The target is a PqqD family protein from Nocardiaceae. Its binding site spans several strands, their adjoining loops and one face of a helix.

Target sequence: MQLRSQDLAVSQLDDETVLLDLRKSSYISIKGSGVELVRLLSDNRSETDLVSALVAKFDVGEAQAATDVRQFLDGMRDRGLLDE

Starting antibody Fv: VH: QVQLQESGPGLVKPSETLSLTCTVSGGSISAGVLLVGWIRQPPGKGLEWIGSIYLNGIKRYNPSLKSRVTISVDTSKNQFSLKMNSMTAADTAVYYCARDVRPSSPAKKFESSISFTYWGQGTLVTVSS VL: QSALTQPPSVSGAPGQRVAISCTGSSANIGAGQGTHWYQQLPRTAPKLLIYGNNKRASGVPDRFSGSQSGTSASLVITGLQPEDEADYFCQSWDSSLLEVVFGTGTKVTVL

Modelled complex:
Amino acid sequence: MQLRSQDLAVSQLDDETVLLDLRKSSYISIKGSGVELVRLLSDNRSETDLVSALVAKFDVGEAQAATDVRQFLDGMRDRGLLDE
Amino acid sequence: QVQLQESGPGLVKPSETLSLTCTVSGGSISAGVLLVGWIRQPPGKGLEWIGSIYLNGIKRYNPSLKSRVTISVDTSKNQFSLKMNSMTAADTAVYYCARDVRPSSPAKKFESSISFTYWGQGTLVTVSS
Amino acid sequence: QSALTQPPSVSGAPGQRVAISCTGSSANIGAGQGTHWYQQLPRTAPKLLIYGNNKRASGVPDRFSGSQSGTSASLVITGLQPEDEADYFCQSWDSSLLEVVFGTGTKVTVL
């Protein structure tokens, strides 16, 4: 899975990532570990890849990382922001 | 405090081209900006969107105006502009420049639709021979 | 360009409540993108009041509130004051036409 390739702009602003959805004329501003997940999803990744990256980069257990990744991905899917 | 100011001719002859410039002061045209755009209002009437440029450079235009409108940005001058060809009496209106910026938020995730947070004072353009 | 439908005028006495409707379609208000509201005082530029259906812009008094249901939105002014006499416009994004749509405008008169 990866970020939708069309009608989506990504901008890094200080400690935040802004996702601009050009189909809806809307945006999401993301802080924290979500910034890393958006960065990784510029390429095709598995859910396992994303969980491993959070465990490696942040002081978080694997169970909590898996929960955080699932919630993040579900939010992205609900908004139509993933190509799978 | 960020301010927007329209400049250009107040009178345009029929069939001529309108050129307007919006100058941004008190801040950067690009920092935190989601889009810039132009809206017009005929005297005593409602608001009509002309077009916008998003932070990634993608342009959206009102479909009824698209064939004769160009919007552009000059970041080095802290300006964006409107060019509208083939003006007629029906184009007599107050022309506003506007922009939207990302609001400050402590939340780890913030989501909103794009609006027009800041407006210029407006400039009346009359199309008359 | 299509427009969102608003009543041409509403009125109320000082201290009263007025409500302004904004009716659109499943492609705009009903698509869930969020409806915005602008106040335009006589001979001035519009000013953002409410964004994202119900969020007040900076400096907007809490007597202004917004809501959305189905394909319609509403702006409510409680404790109506003489300075609230203005034109009010709703705005949405139309996802099918990829355009900004404004409401027809409502003049609020304070009696």
């Amino acid at each position: 899975m990866q970020l939708r390739s069309q009608d989506l702009a990504v901008s890094q602003l200080d400690d935040e990532t802004v996702l601009l959805d050009l189909r809806k004329s809307s945006y999401i501003s993301i802080k924290g570990s979500g910034v890393e997940l958006v960065r990784l999803l510029s390429d095709n990744r598995s859910e396992t890849d994303l969980v491993s990256a959070l465990v490696a980069k942040f002081d978080v257990g694997e169970a909590q990382a898996a929960t955080d990744v699932r919630q993040f991905l579900d939010g992205m899917r609900d908004r139509g922001l993933l190509d799978e | 405090q960020v301010q927007l100011q329209e400049s250009g001719p107040g009178l345009v002859k029929p069939s001529e081209t309108l050129s307007l410039t919006c100058t941004v002061s008190g801040g950067s045209i690009s920092a935190g900006v989601l889009l810039v755009g132009w809206i017009r209002q005929p005297p005593g009437k409602g608001l009509e969107w002309i077009g916008s440029i998003y932070l990634n450079g993608i342009k959206r235009y009102n479909p009824s105006l698209k064939s004769r409108v160009t919007i552009s940005v000059d970041t080095s001058k802290n300006q964006f502009s409107l060019k509208m060809n083939s003006m007629t009496a029906a184009d007599t209106a107050v022309y506003y420049c506007a922009r939207d910026v990302r609001p400050s938020s402590p939340a780890k995730k913030f989501e909103s639709s794009i609006s027009f947070t800041y407006w210029g004072q407006g400039t009346l353009v009359t199309v008359s021979s | 360009q299509s427009a969102l439908t608003q009543p041409p005028s509403v009125s109320g006495a000082p201290g009263q409540r007025v409500a302004i409707s904004c009716t659109g379609s499943s492609a705009n208000i009903g698509a869930g993108q969020g409806t915005h509201w602008y106040q335009q005082l006589p001979r001035t530029a519009p000013k953002l009041l409410i964004y994202g259906n119900n969020k007040r812009a900076s400096g907007v008094p809490d007597r202004f509130s917004g809501s959305q249901s189905g394909t319609s939105a509403s702006l409510v002014i409680t404790g109506l004051q003489p300075e609230d006499e203005a034109d009010y416009f709703c705005q949405s994004w139309d996802s099918s036409l990829l355009e900004v749509v404004f409401g027809t405008g409502t003049k609020v008169t304070v009696l």

Binder residues carry the prefix H: (heavy) or L: (light), and target residues have none. Numbering is sequential along each chain, not by an antibody scheme. All structures and binding outcomes are computed, with no experimental support. Each mutant is built on and compared with the baseline, the best design so far.

## Mutant 1

H:Leu55Phe replaces a leucine resting on Leu20, and H:Arg60Tyr an arginine hydrogen-bonded to the Leu22 backbone. In their presence, predicted binding appears unaffected, and the baseline stands. H:Phe55 covers Ser11, Val18 and Leu20, while H:Tyr60 only grazes Leu22. Added packing may offset the lost bond.

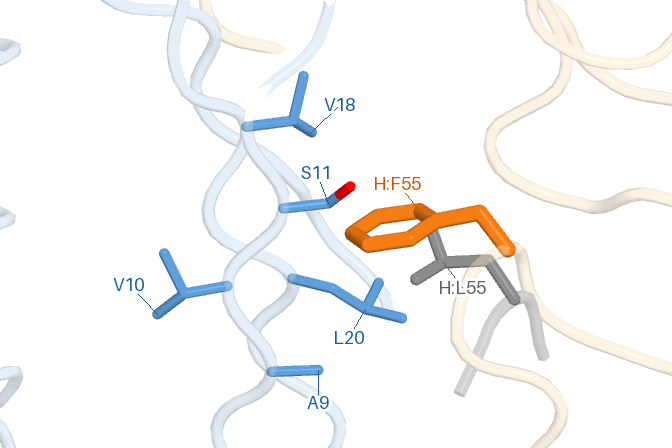
H:Leu55Phe (old side chain gray, new orange) with target Ser11, Val18 and Leu20 (blue). Each close-up shows one of several predicted models, with close polar atoms joined by dashes; the text follows the consensus of the predictions, so the two can differ.

## Mutant 2

H:Tyr54Trp alters a tyrosine that contacts Leu20 and Leu22 and hydrogen-bonds to Ser25. L:Trp93Lys removes a ring lying against Lys24 and Ser25 and bonded to the Arg23 backbone. The pair pushes predicted binding sharply downward and is discarded. The complex cannot be modelled reliably, so contacts offer no explanation.

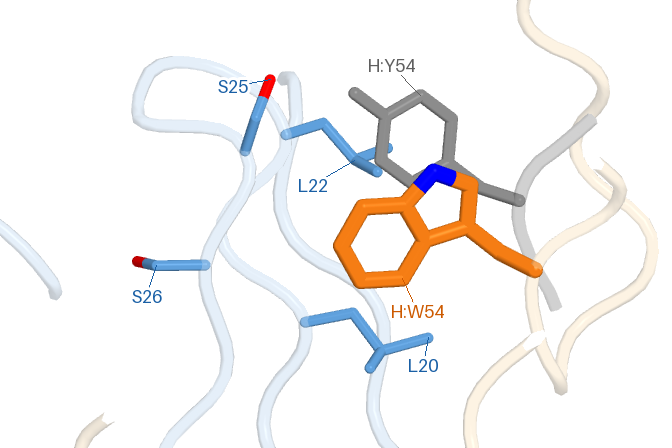
H:Tyr54Trp with target Leu20, Leu22 and Ser25.

## Mutant 3

H:Lys108Leu and H:Ser112Leu change residues whose backbones pair with Lys31 and Tyr27, respectively. Here the mutations greatly lower modelled binding and are dropped. H:Leu108 loses its backbone bond, while H:Leu112 keeps its contacts. The lost pairing or added bulk may be responsible.

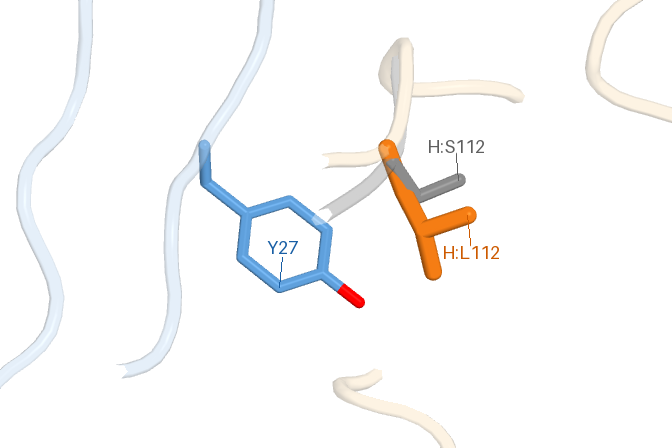
H:Ser112Leu with target Tyr27.

## Mutant 4

H:Leu55Phe, beside Leu20, returns with H:Lys109Ile, which replaces a lysine touching Ile28 near Arg79. The outcome is a predicted gain in binding, and this becomes the baseline. H:Phe55 spreads over Ala9, Val10, Ser11 and Leu20, and H:Ile109 retains Ile28. Since mutant 1 also carries the phenylalanine without net benefit, relief of repulsion with Arg79 is a plausible, though not isolated, cause.

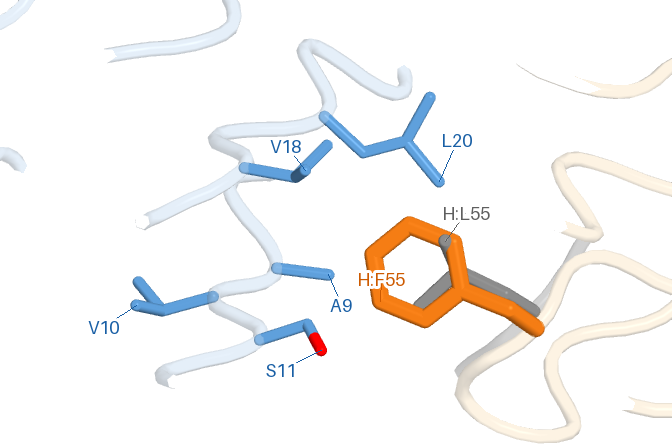
H:Leu55Phe with target Ala9, Val10, Ser11 and Leu20.

## Mutant 5

H:Arg60Thr shortens a residue now only brushing Asp7 and Leu22. H:Phe110Trp enlarges one that leans on Tyr27 and pairs with the Ser29 backbone. With both present, predicted binding appears diminished, and neither is kept. H:Thr60 makes no lasting contact, and H:Trp110 keeps its backbone bond but shifts its packing to Ser29. Reduced packing on Tyr27, Ala9 and Leu22 may explain the decline.

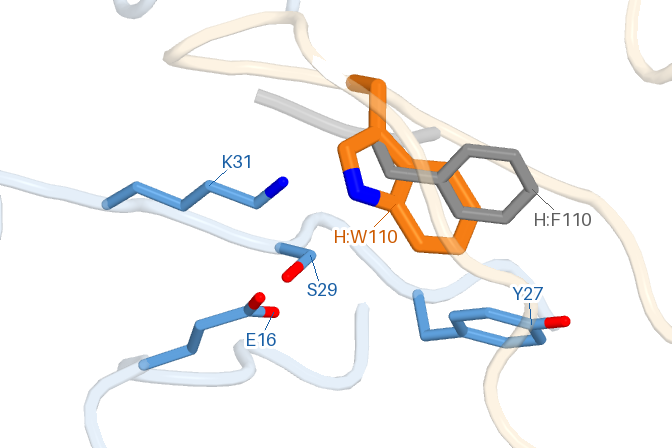
H:Phe110Trp with target Tyr27 and Ser29.

## Mutant 6

H:Lys108Glu and H:Ser112Gly alter the backbone partners of Lys31 and Tyr27. Predicted binding essentially does not move, and the baseline stays. Both backbone bonds survive, suggesting that these positions contribute mainly through the main chain.

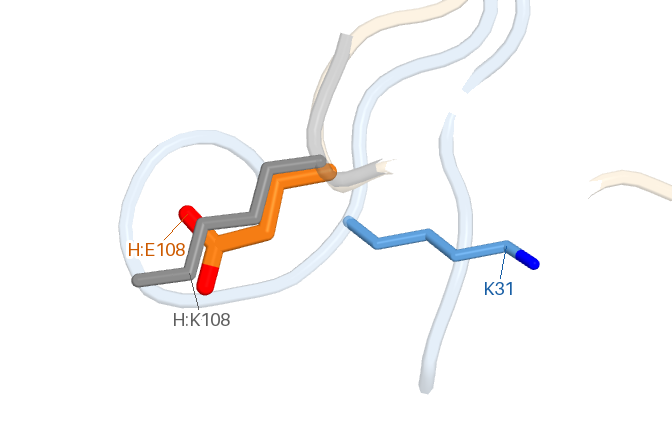
H:Lys108Glu with target Lys31.

## Mutant 7

H:Leu35Gly removes a side chain with no persistent target contact. H:Arg102Pro removes one that forms a salt bridge with Glu16 and touches Val18 and Tyr27. Here the pair raises predicted binding and is carried forward. H:Pro102 and H:Asp100 sit against Tyr27, which H:Gly35 skims. H:Asn56 bonds to the Val10 backbone, and H:Ile109 moves from Ile28 to Phe72. The loops may settle into a fit that outweighs the lost salt bridge.

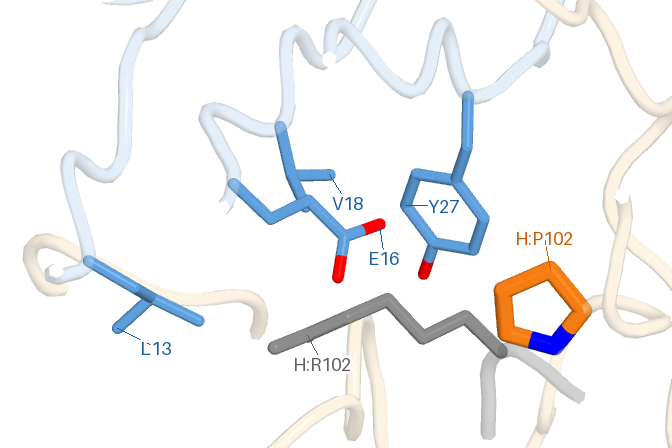
H:Arg102Pro with target Glu16, Val18 and Tyr27.

## Mutant 8

H:Tyr54His changes a ring resting on Leu20, and L:Gln33Asn shortens a side chain against Lys24. The computed outcome is a gain in binding, and both join the baseline. H:His54 keeps Leu20 and hydrogen-bonds to Tyr27, while L:Asn33 largely withdraws from Lys24. H:Arg60 now contacts Leu22 and bonds to Ser25. The added hydrogen bonds probably contribute.

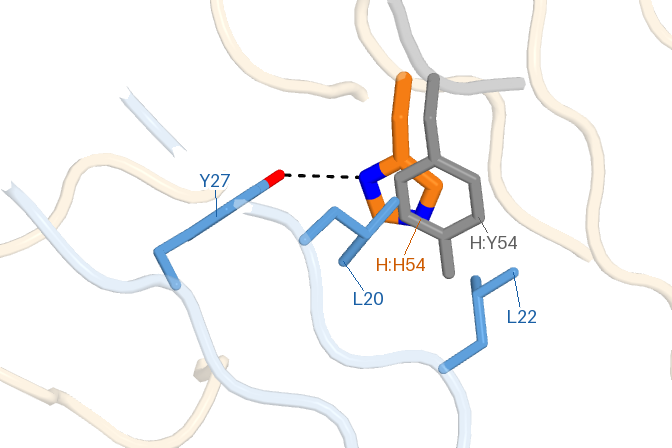
H:Tyr54His with target Leu20, Leu22 and Tyr27.

## Mutant 9

H:Leu34Met alters a marginal Tyr27 contact, and H:Ile109Tyr a residue nestled against Phe72, Gly75, Met76 and Arg79 on the helix. In their presence, predicted binding appears greatly diminished, and both are dropped. H:Met34 remains marginal. H:Tyr109 gains Ile28, Ile30 and a bond to the Gly75 backbone but loses Phe72. Its large, polar-tipped ring may fit this mostly hydrophobic patch poorly.

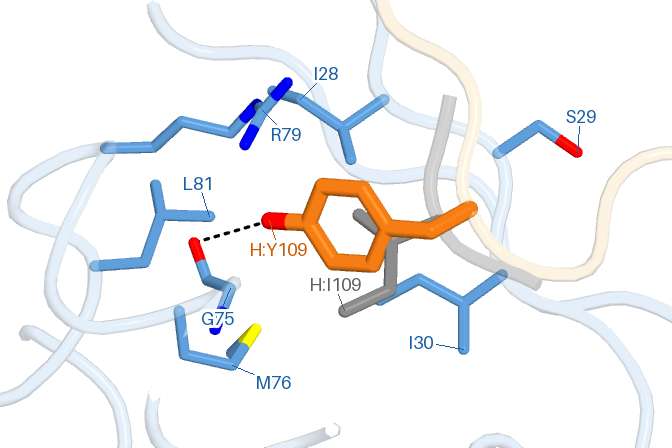
H:Ile109Tyr with target Ile28, Ile30, Gly75, Met76 and Arg79.

## Mutant 10

H:Leu34Gln and H:Asp100Tyr both adjoin Tyr27, which the leucine grazes and the aspartate hydrogen-bonds. Overall, they leave predicted binding where it is and are not retained. H:Gln34 makes a backbone hydrogen bond to Tyr27, while H:Tyr100 only packs there, so one bond may substitute for another.

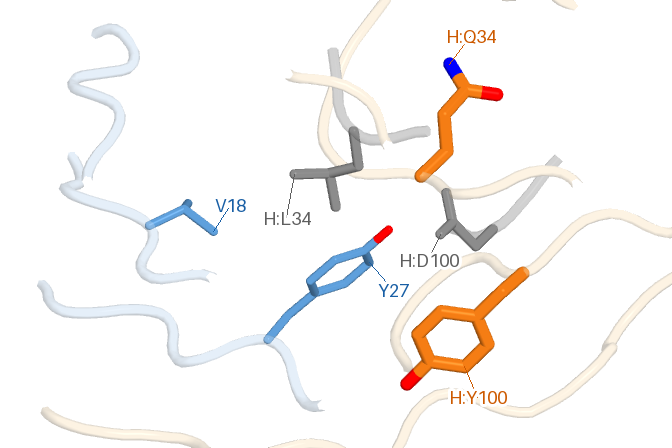
H:Asp100Tyr and H:Leu34Gln with target Val18 and Tyr27.

## Mutant 11

H:Ser113Asn changes a residue in light contact with Ser25 and Ser26, and L:Leu98Phe one just reaching Leu22. Here modelled binding holds steady, as does the baseline. H:Asn113 stays peripheral and L:Phe98 meets Arg23, perhaps balancing the loss of the bond from H:Asp100 to Tyr27.

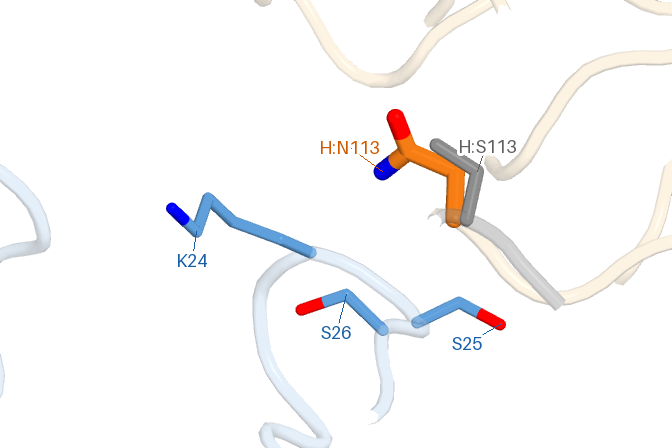
H:Ser113Asn with target Lys24, Ser25 and Ser26.

## Mutant 12

H:Phe110Tyr modifies the backbone partner of Ser29. H:Ile114Leu modifies that of Ser25, which also lies against Ser26 and Tyr27. The outcome is a predicted loss of binding, and the baseline remains. Both residues keep their contacts and H:Leu114 adds Leu20, but H:Ile58 loses Leu20 and H:Asp100 loses Tyr27. The cost may lie in these displaced neighbours.

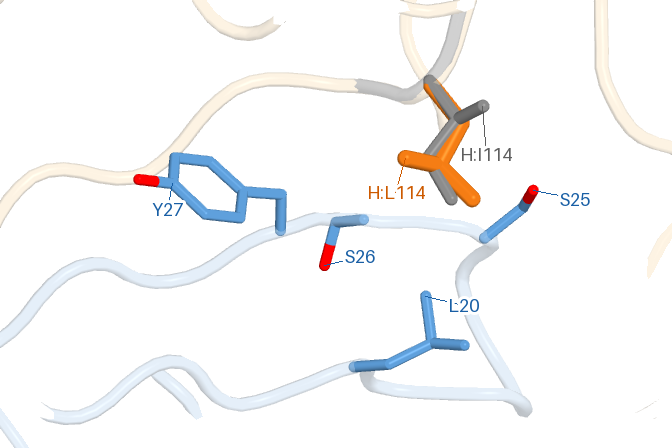
H:Ile114Leu with target Leu20, Ser25, Ser26 and Tyr27.

## Mutant 13

H:Ala31Asn alters a faint Leu13 contact. H:Glu111Lys reverses a charge that bridges to Lys24 and Arg79 and hydrogen-bonds to Ser26. With these mutations, predicted binding appears much weaker, and they are rejected. H:Asn31 stays peripheral, while H:Lys111 loses the bridges and the bond. Placing a positive charge near two basic residues is the likely penalty.

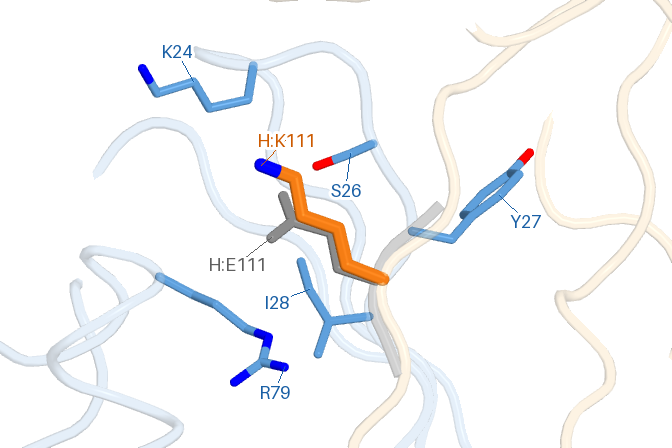
H:Glu111Lys with target Lys24, Ser26 and Arg79.

## Mutant 14

H:Phe55Val removes the ring covering Ala9, Val10, Ser11, Leu20 and Tyr27. H:Arg60His replaces a residue engaging Leu22 and Ser25. Together they drive predicted binding steeply downward and are discarded. H:His60 keeps only the Ser25 bond, and H:Val55 has no stable contact, probably being too short to reach.

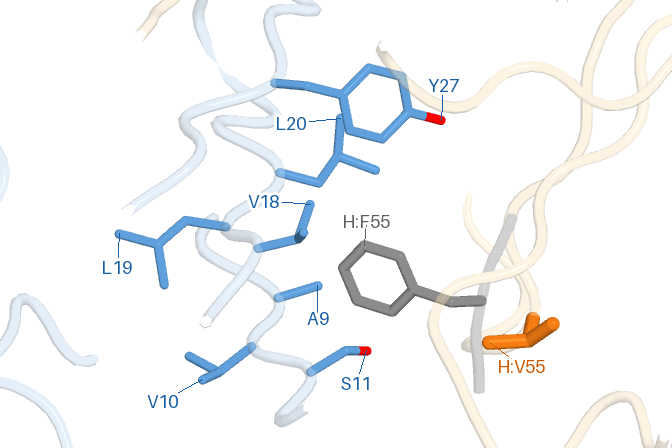
H:Phe55Val with target Ala9, Val10, Ser11, Leu20 and Tyr27.

## Mutant 15

H:Ser112Asn and L:Ser95Asp replace serines bonded to the backbones of Tyr27 and Arg23, respectively. Here the pair strongly lowers predicted binding and is not kept. H:Asn112 retains its bond, L:Asp95 loses its own, and H:Ile109 leaves Met76. The lost bond, crowding at H:112 or both may be responsible.

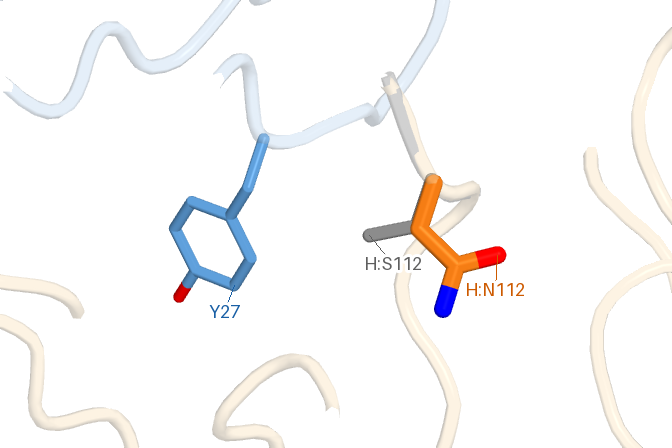
H:Ser112Asn with target Tyr27.

## Mutant 16

H:His54Ile replaces the ring that touches Leu20 and bonds to Tyr27, and H:Ser112His enlarges the backbone partner of Tyr27. The outcome is a large predicted loss of binding, leaving the baseline unchanged. H:His112 keeps its pairing, but H:Ile54 scarcely reaches the target, and both it and H:Asp100 lack bonds to Tyr27. Disruption around that tyrosine is the probable cause.

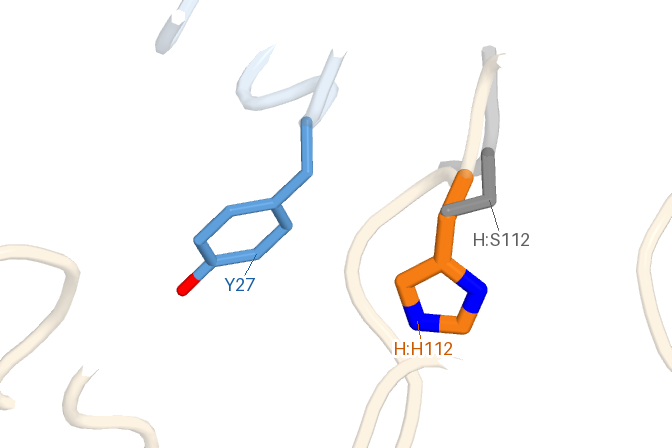
H:Ser112His with target Tyr27.

## Final design

The best design is mutant 8, which carries H:Leu35Gly, H:Tyr54His, H:Leu55Phe, H:Arg102Pro, H:Lys109Ile and L:Gln33Asn. Its predicted binding is far better than that of the starting Fv, and its interface is modelled with confidence.

Final sequence: VH: QVQLQESGPGLVKPSETLSLTCTVSGGSISAGVLGVGWIRQPPGKGLEWIGSIHFNGIKRYNPSLKSRVTISVDTSKNQFSLKMNSMTAADTAVYYCARDVPPSSPAKIFESSISFTYWGQGTLVTVSS VL: QSALTQPPSVSGAPGQRVAISCTGSSANIGAGNGTHWYQQLPRTAPKLLIYGNNKRASGVPDRFSGSQSGTSASLVITGLQPEDEADYFCQSWDSSLLEVVFGTGTKVTVL

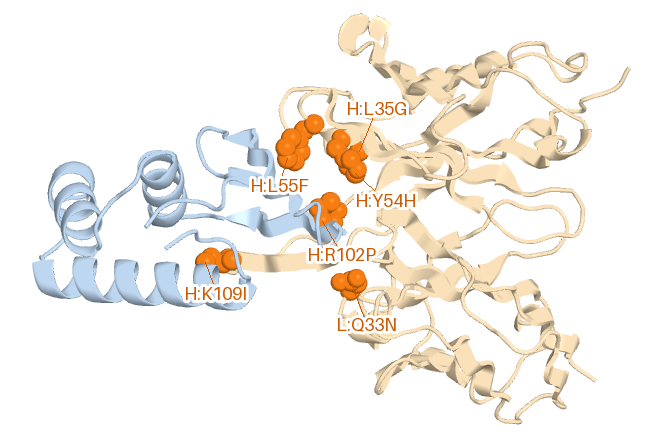
The final complex, with the target pale blue, the binder pale orange and mutated side chains as orange spheres.

## What the target wants

The predictions favor a heavy-chain CDR3 loop that pairs its backbone with Ser25, Tyr27, Ser29 and Lys31 through H:114, H:112, H:110 and H:108. Along it, they favor a compact hydrophobic residue at H:109 against the helix and an acidic one at H:111 between Lys24 and Arg79. H:112 appears best kept small, since every mutant that enlarges it fares far worse.

Across the strands, the preferred design has an aromatic ring at H:55 over Ala9 to Ser11 and Leu20. H:His54 and H:Asp100 hydrogen-bond to Tyr27, with H:Pro102 packed alongside, and L:Trp93 and L:Ser95 hold the Arg23 backbone.

The predictions argue against positive charge near Arg79, tyrosine at H:109, a short side chain at H:55, and tryptophan or isoleucine at H:54. They also give no reason to replace H:Phe110 or H:Ile114. Because all mutations come in pairs, each single-position preference remains an inference.